An exposed β-strand poses two chemical problems at once: its backbone needs hydrogen-bond partners, and its nonpolar side chains need cover that also suits the polar groups nearby. The site on this sialidase family protein from Amycolatopsis offered such a strand, and the binder was an 85-residue miniprotein. All structures and outcomes here were computed rather than measured, so every effect on binding is a prediction.

Target sequence: MKILRKVVLATAASASALSFAAVPANAQPLSSAPYGAYANEGTFPSSGPCPHGSFRVQQEYTTNAPNALGGLITITVRLYYYGACGAFAEAQAADSSQASDRCSIVVDRSDDGGASWSSEEGWMDNGWAETKIANNLNGRLARGALVCDNLSGPLFIFRTNWY

Starting binder: MPEVIFKPNAKNKKELKKYLEILLKKLKTQKEENKKSKEESIKVEVIVIYNDEDSGDKVKKKTIILESIDDYSEEELRELFKKLL

Co-folded model of the target and the binder:
Amino acid sequence: MKILRKVVLATAASASALSFAAVPANAQPLSSAPYGAYANEGTFPSSGPCPHGSFRVQQEYTTNAPNALGGLITITVRLYYYGACGAFAEAQAADSSQASDRCSIVVDRSDDGGASWSSEEGWMDNGWAETKIANNLNGRLARGALVCDNLSGPLFIFRTNWY
Amino acid sequence: MPEVIFKPNAKNKKELKKYLEILLKKLKTQKEENKKSKEESIKVEVIVIYNDEDSGDKVKKKTIILESIDDYSEEELRELFKKLL
């Protein structure tokens, strides 16, 4: 099977139907309320109303990110959740001495069922990274993503499920 | 389903083979773990961009999308990746 046929099929599949939220027309806009609808978003888990210890791991994956030298860096990606605050993502290298400063952890928040999202990024330092809180309450979704960009080498992205 | 997106960004065919073989070994291990642990499969997208020195406007791009790696045998994965070379 030629890869060009797959590329054409992927292009046709990505040709989006222009749908103006017709199915739940404006039922979703309740999640677009002003500032209070995204409480705690853009802050780190802390000792305040969103303490780190109140969050629970909702998803956890271990993946191996290729680097430009042909090696692998083993990184665990976690999506944390606390129903009063939202979600944040964490990346932890199995061996912090081999951690890559070319990796970051991302939390995406989607207000439209995963069709589009905004992102908040935290860079890995000493084998560990966390994001700020994404407010995935009120029917919104969040996911974690590990992004390892070696610039002139491989780009590797691992995404959790939406939650 | 969790998703991997991989862009080798290899400078030449030798480097491309190296990066694709690394990914293939990872996917083989993942498929074996999925069977043992009854874990969710993963979706994989591999994007290769070919920078042809003679191509003023001919940047070539090949993409493979595996909606679920559990649907492919190791041999099928190897043959698919071979077509990216």

At the start, the binder's first strand paired through Glu3, Ile5 and Lys7 with the backbone of target Arg159, Ile157 and Leu155. Binder Val4 and Phe6 lay against target Phe156, and the binder's first helix reached across to target Thr63, Asn64 and Pro66.

The first candidate, Lys7Tyr/Pro8Phe, was predicted to associate with the target much less readily than the starting design. Binder Tyr7 kept the backbone bond and packing with target Leu155, and Phe8 rested on target Pro154, which the loop proline had only grazed. However, the binder shifted, its Phe6 left target Pro66, and its Asn9 lost hold of target Gly153. Removing a rigid proline may have disturbed the end of the strand, though the two changes were not separated.

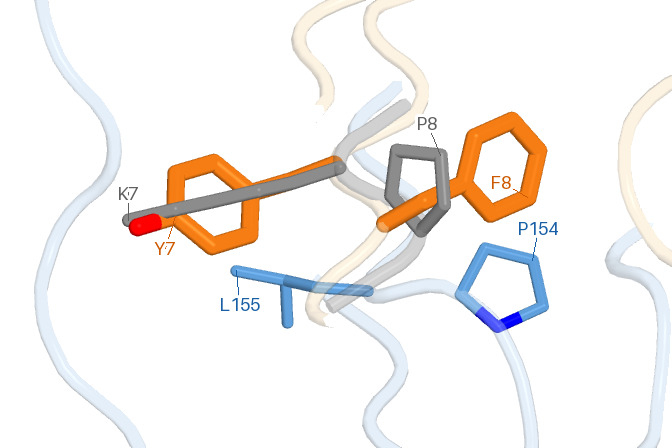
Lys7Tyr/Pro8Phe beside target Pro154 and Leu155, with the old binder laid onto the new pose; old side chains are gray, new ones orange and target residues blue. These views use one predicted model apiece and draw its polar contacts as dashes; the description keeps to bonds found in a majority of the models.

Compared with the starting design, the binder carrying Ile65Trp showed a loss of predicted affinity. This position in the binder's third strand had made no steady contact, and the large indole only brushed target Lys6 and Val7. Binder Glu40 gained a hydrogen bond to target Tyr61, so the contacts did not explain the loss.

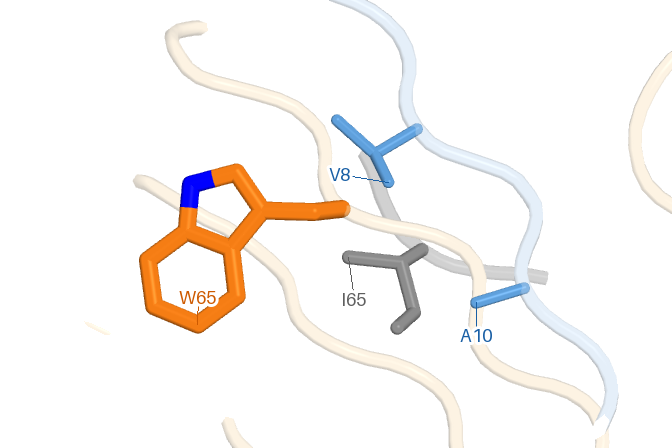
Ile65Trp with target Val8 and Ala10.

The modelled interface after Phe6Val was plausibly far less stable, and the binder could no longer be placed with confidence. The phenyl ring on its first strand had spanned target Pro66, Pro154 and Phe156. Valine suits a strand well, but was probably too short to cover this nonpolar patch.

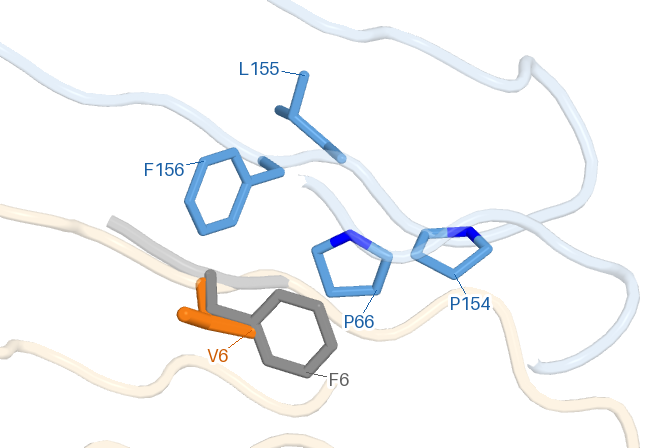
Phe6Val laid onto the earlier design's pose, with target Pro66, Pro154, Leu155 and Phe156.

The short version for Lys83Asp/Leu84Pro: likely no change in binding. Both positions, at the end of the binder's second helix, lacked steady target contacts before and after. The pose moved, but a charge reversal and a helix-breaking proline seemed tolerable so near the terminus. The starting design remained the best so far.

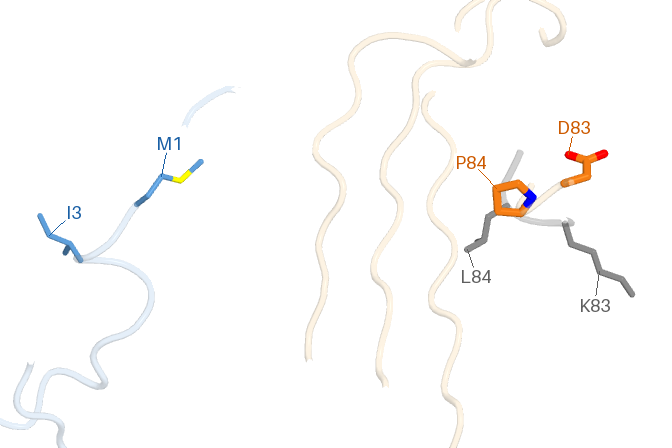
Lys83Asp/Leu84Pro with target Met1 and Ile3.

The Thr29Lys/Lys61Glu candidate was predicted to associate more readily than the starting design. On the binder's first helix, Thr29 had made no lasting contact, whereas the longer lysine packed against target Asn64 and hydrogen-bonded to it. Position 61, in the third strand, had no steady contact as either residue. The new reach to a polar amide was an attractive explanation, but neither change was tested alone. Both were carried forward in the new best design so far.

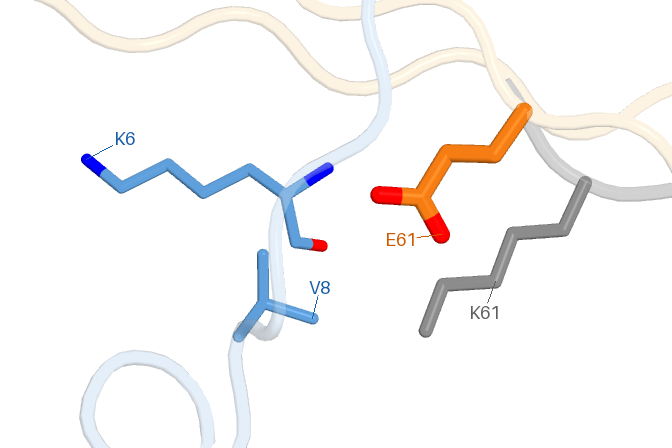
Lys61Glu with target Lys6 and Val8.

Against that design, the binder carrying Glu61Ile showed a large loss of predicted affinity. Glutamate had held no steady contact, while isoleucine formed a backbone hydrogen bond with target Ala12, so the contacts alone did not account for the result. An exposed position may simply have suited a charged side chain better than a nonpolar one. Glu61 stayed.

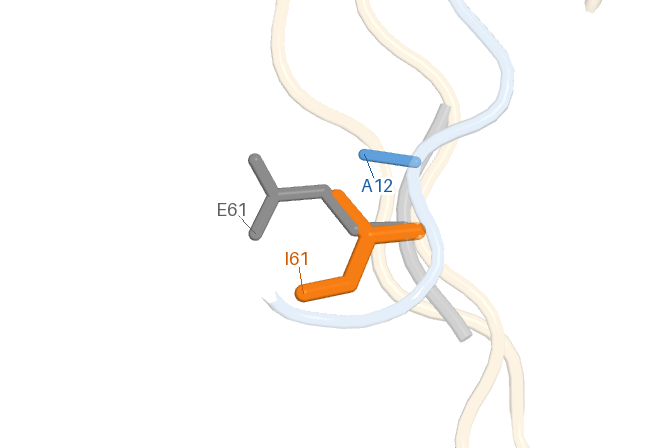
Glu61Ile beside target Ala12, with the old binder laid onto the new pose.

After Val4Ala/Phe6Gly, the modelled interface was plausibly far less stable, with no reliable placement of the binder. Its Val4 had touched target Phe156, and its Phe6 had covered that residue along with target Pro66 and Pro154. The changes stripped most of the nonpolar bulk from this face of the strand, and glycine probably loosened the backbone too. The result agreed with Phe6Val, but could not establish the separate cost of Ala4.

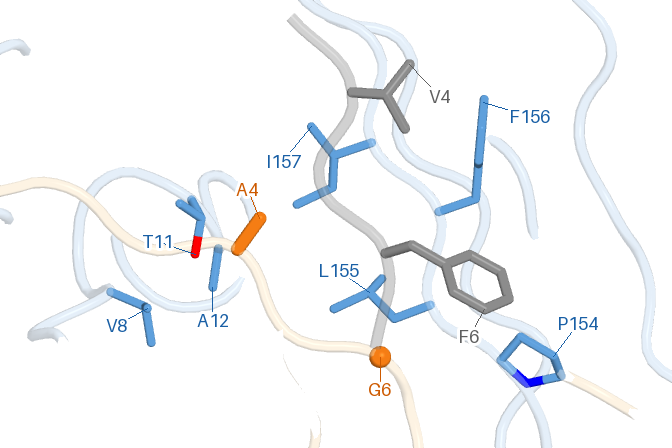
Val4Ala/Phe6Gly laid onto the earlier design's pose, with target Val8, Thr11, Ala12 and Pro154 through Ile157.

For Lys26Val, the short version was likely better binding. The lysine, on the binder's first helix, had hydrogen-bonded to target Thr63 and lain against target Asn64, Leu72 and Phe156. Valine gave up that bond and packed on target Pro66 and Phe156. Binder Gln30 now hydrogen-bonded to target Thr63 and the backbone of Thr62, and binder Glu76 formed a salt bridge with target Lys2. A compact, uncharged side chain probably fitted the nonpolar patch better while leaving the polar rim to glutamine. Val26 joined Lys29 and Glu61 in the best design so far.

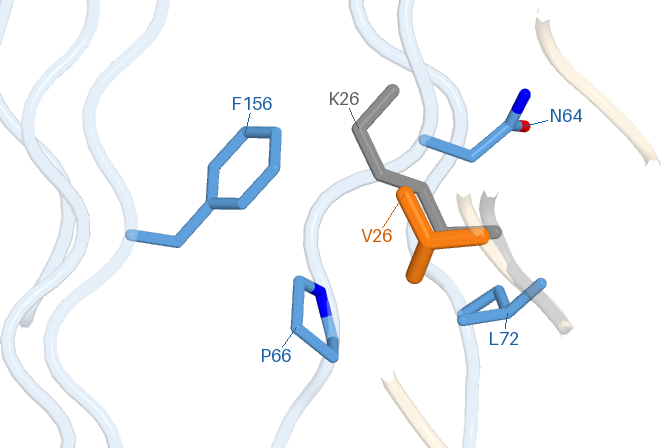
Lys26Val among target Asn64, Pro66, Leu72 and Phe156, with the old binder laid onto the new pose.

The Glu3Pro/Ile22Tyr candidate was expected to associate much less readily than the best design so far. Binder Glu3 had made both a backbone hydrogen bond and a salt bridge with target Arg159; proline, lacking an amide hydrogen and a charge, kept neither. Binder Met1 also lost its bond to target Asn161, and Val4 left target Phe158. On the helix, Tyr22 retained isoleucine's packing on target Pro66 and Gly70, extended it to Gly153 and Pro154, and hydrogen-bonded to target Asn150 and the backbone of Asn67. Broken strand pairing seemed the likelier cause, although tyrosine's own effect remained unknown.

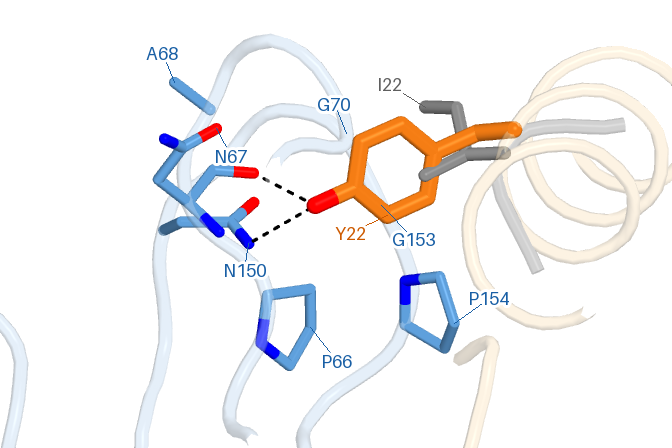
Ile22Tyr with target Pro66, Asn67, Gly70, Asn150, Gly153 and Pro154, the old binder laid onto the new pose.

Relative to the best design so far, the binder carrying Phe6Leu lost predicted affinity. Leucine still touched target Phe156 but no longer reached target Pro154. Binder Leu23 took up that contact and Tyr19 bonded to the backbone of target Ser152, while binder Asn9 lost target Gly153 and Ile22 lost target Pro66. The penalty was milder than for valine in the earlier design, suggesting that a larger aliphatic group could partly replace the flat ring.

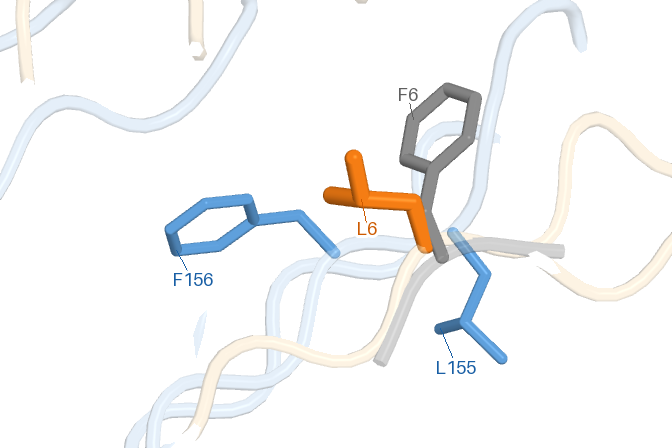
Phe6Leu beside target Leu155 and Phe156, with the old binder laid onto the new pose.

The computed interface after Val4Trp was plausibly much less stable. Tryptophan kept valine's contacts with target Phe156 and Phe158 and added packing and a hydrogen bond with target Thr63. Yet the binder shifted: its Ile5 came off target Ile157, its Ile22 left target Gly70, and its Glu76 parted from target Lys2. The indole was probably too bulky to fit without displacing its neighbours.

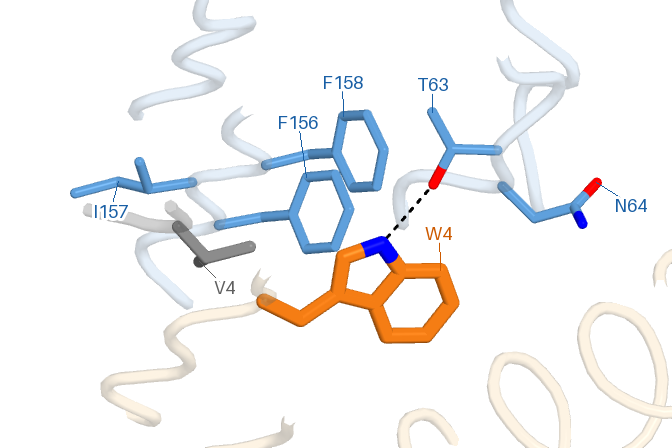
Val4Trp with target Thr63, Asn64, Phe156, Ile157 and Phe158.

In brief, Lys7Tyr/Glu33Tyr likely left binding unchanged. Binder Tyr7 preserved the interactions with target Leu155 and exchanged target Phe20 for Leu4. On the first helix, Tyr33 packed on and hydrogen-bonded to target Thr62, where glutamate had made no steady contact. The pose shifted, breaking the contact of binder Ile22 with target Gly70 and the salt bridge to target Lys2, so gains and losses may have cancelled.

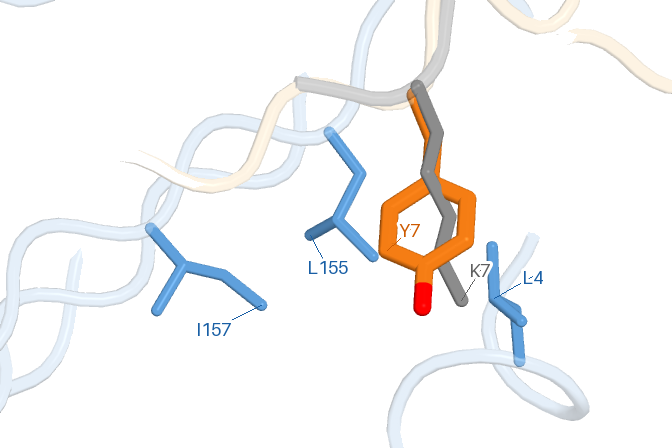
Lys7Tyr with target Leu4, Leu155 and Ile157, the old binder laid onto the new pose.

The Val59Pro candidate was predicted to associate about as readily as the best design so far. Valine, in the binder's third strand, had formed a backbone hydrogen bond with target Ser14. Proline lost it, and the salt bridge to target Lys2 also disappeared. This part of the pairing therefore appeared dispensable.

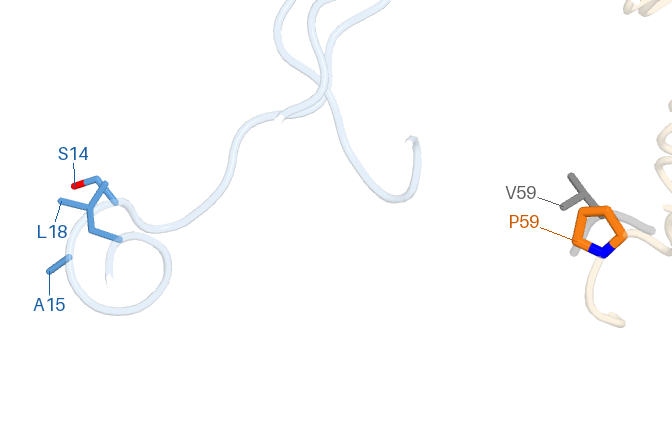
Val59Pro with target Ser14, Ala15 and Leu18.

Set beside the best design so far, the binder carrying Glu39Ala showed essentially no change in predicted affinity. The loop glutamate had only skimmed target Glu60 and Tyr61, and alanine made no steady contact. Binder Glu40 picked up a hydrogen bond to target Tyr61. Such a peripheral side chain probably had little to contribute.

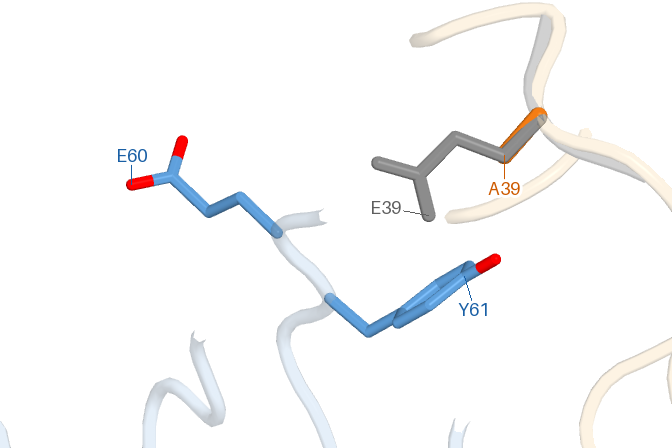
Glu39Ala with target Glu60 and Tyr61.

With Val4Ile/Lys7Tyr, the modelled interface was plausibly as stable as before. Binder Ile4 packed on target Phe156 and Phe158 just as valine had, while Tyr7 kept target Leu155 and traded target Phe20 for Val8. The pose moved and the salt bridge to target Lys2 was lost. Position 4 apparently had room for an extra methylene in a β-branched side chain.

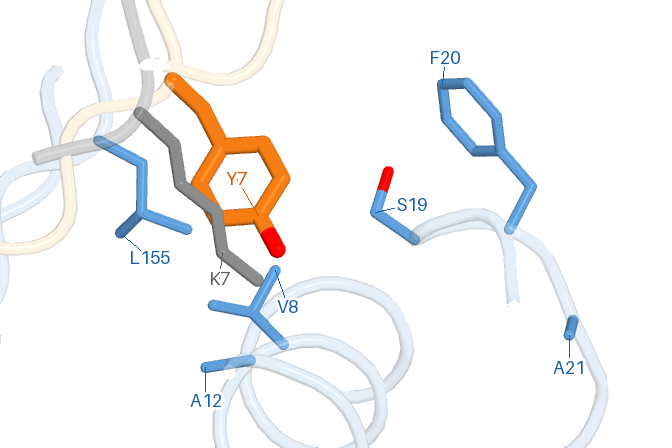
Lys7Tyr with target Val8, Ala12, Ser19, Phe20, Ala21 and Leu155.

The short version for Glu33Tyr/Ser55Lys: likely no change in binding. Binder Tyr33 again gained packing and a hydrogen bond with target Thr62, while loop position 55 made no steady contact as serine or lysine. Binder Tyr19 added packing on target Ala68, and Lys29 on target Leu72, but the salt bridge to target Lys2 went. Neither pairing with Tyr33 had turned its extra contacts into a predicted gain.

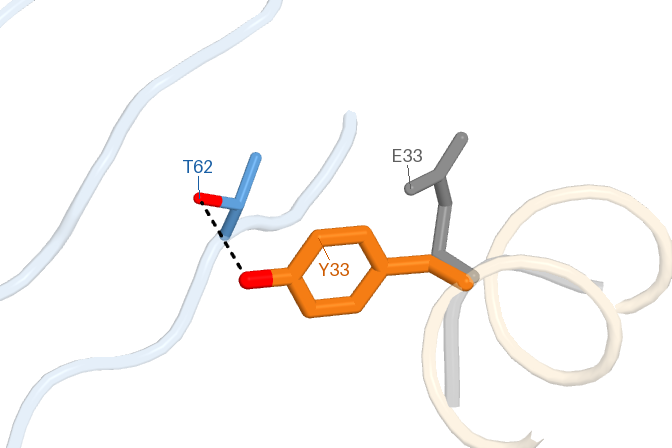
Glu33Tyr with target Thr62.

The Lys7Tyr/Lys28Val candidate was expected to associate about as readily as the best design so far. Binder Tyr7 held target Leu155 and lay against target Leu4 and Val8 in place of Phe20; helix position 28 made no steady contact either way. As the pose shifted, binder Asn9 gained packing on target Gly153 and Tyr19 lost it, Val4 left target Phe158, and the salt bridge to target Lys2 broke. The repeated tolerance of Tyr7 cast suspicion on Pro8Phe in the first candidate, although the background had since changed.

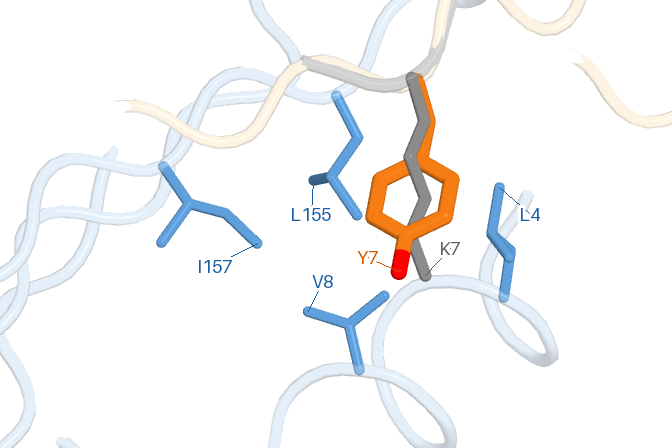
Lys7Tyr with target Leu4, Val8, Leu155 and Ile157, the old binder laid onto the new pose.

The best design overall carried Lys26Val/Thr29Lys/Lys61Glu and was predicted to bind far better than the start. Its confidently modelled interface retained the first-strand pairing and included a second one, in which binder Val59, Glu61, Thr63 and Ile65 bonded to the backbone of target Ser14, Ala12, Ala10 and Val8.

Final binder: MPEVIFKPNAKNKKELKKYLEILLKVLKKQKEENKKSKEESIKVEVIVIYNDEDSGDKVKEKTIILESIDDYSEEELRELFKKLL

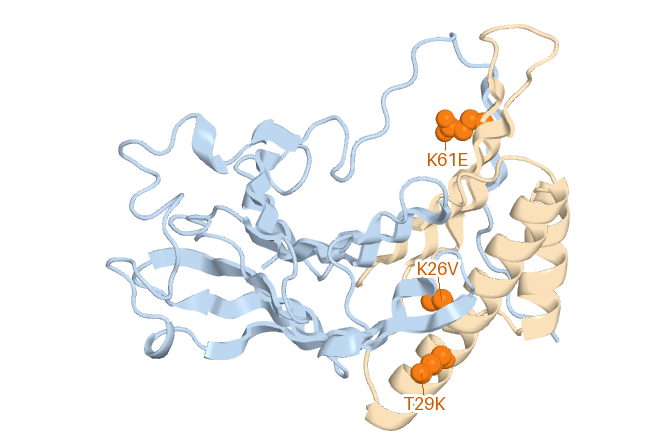
The whole final complex, with the target pale blue, the binder pale orange and side chains that differ from the start as orange spheres.

For this target, the predictions favored an intact binder strand along target Leu155 to Arg159, with closely fitted nonpolar cover for target Pro66, Pro154, Phe156 and Phe158. That meant phenylalanine at binder position 6, valine or isoleucine at 4, and compact valine in place of lysine at 26. At the polar rim, the favored design placed binder Glu3 against target Arg159, Lys29 against target Asn64 and Gln30 against target Thr62 and Thr63, and it kept glutamate at binder position 61.

The predictions argued against shrinking binder Phe6, placing tryptophan at 4 or 65, or putting isoleucine at 61. Less directly, they warned against introducing proline at 3 or replacing it at 8. Binder positions 7, 33, 39 and 59 offered latitude, and the salt bridge to target Lys2 appeared expendable. Added contacts alone did not reliably improve predicted binding; the favored side chains fitted the nonpolar patch without disturbing the strand beside it.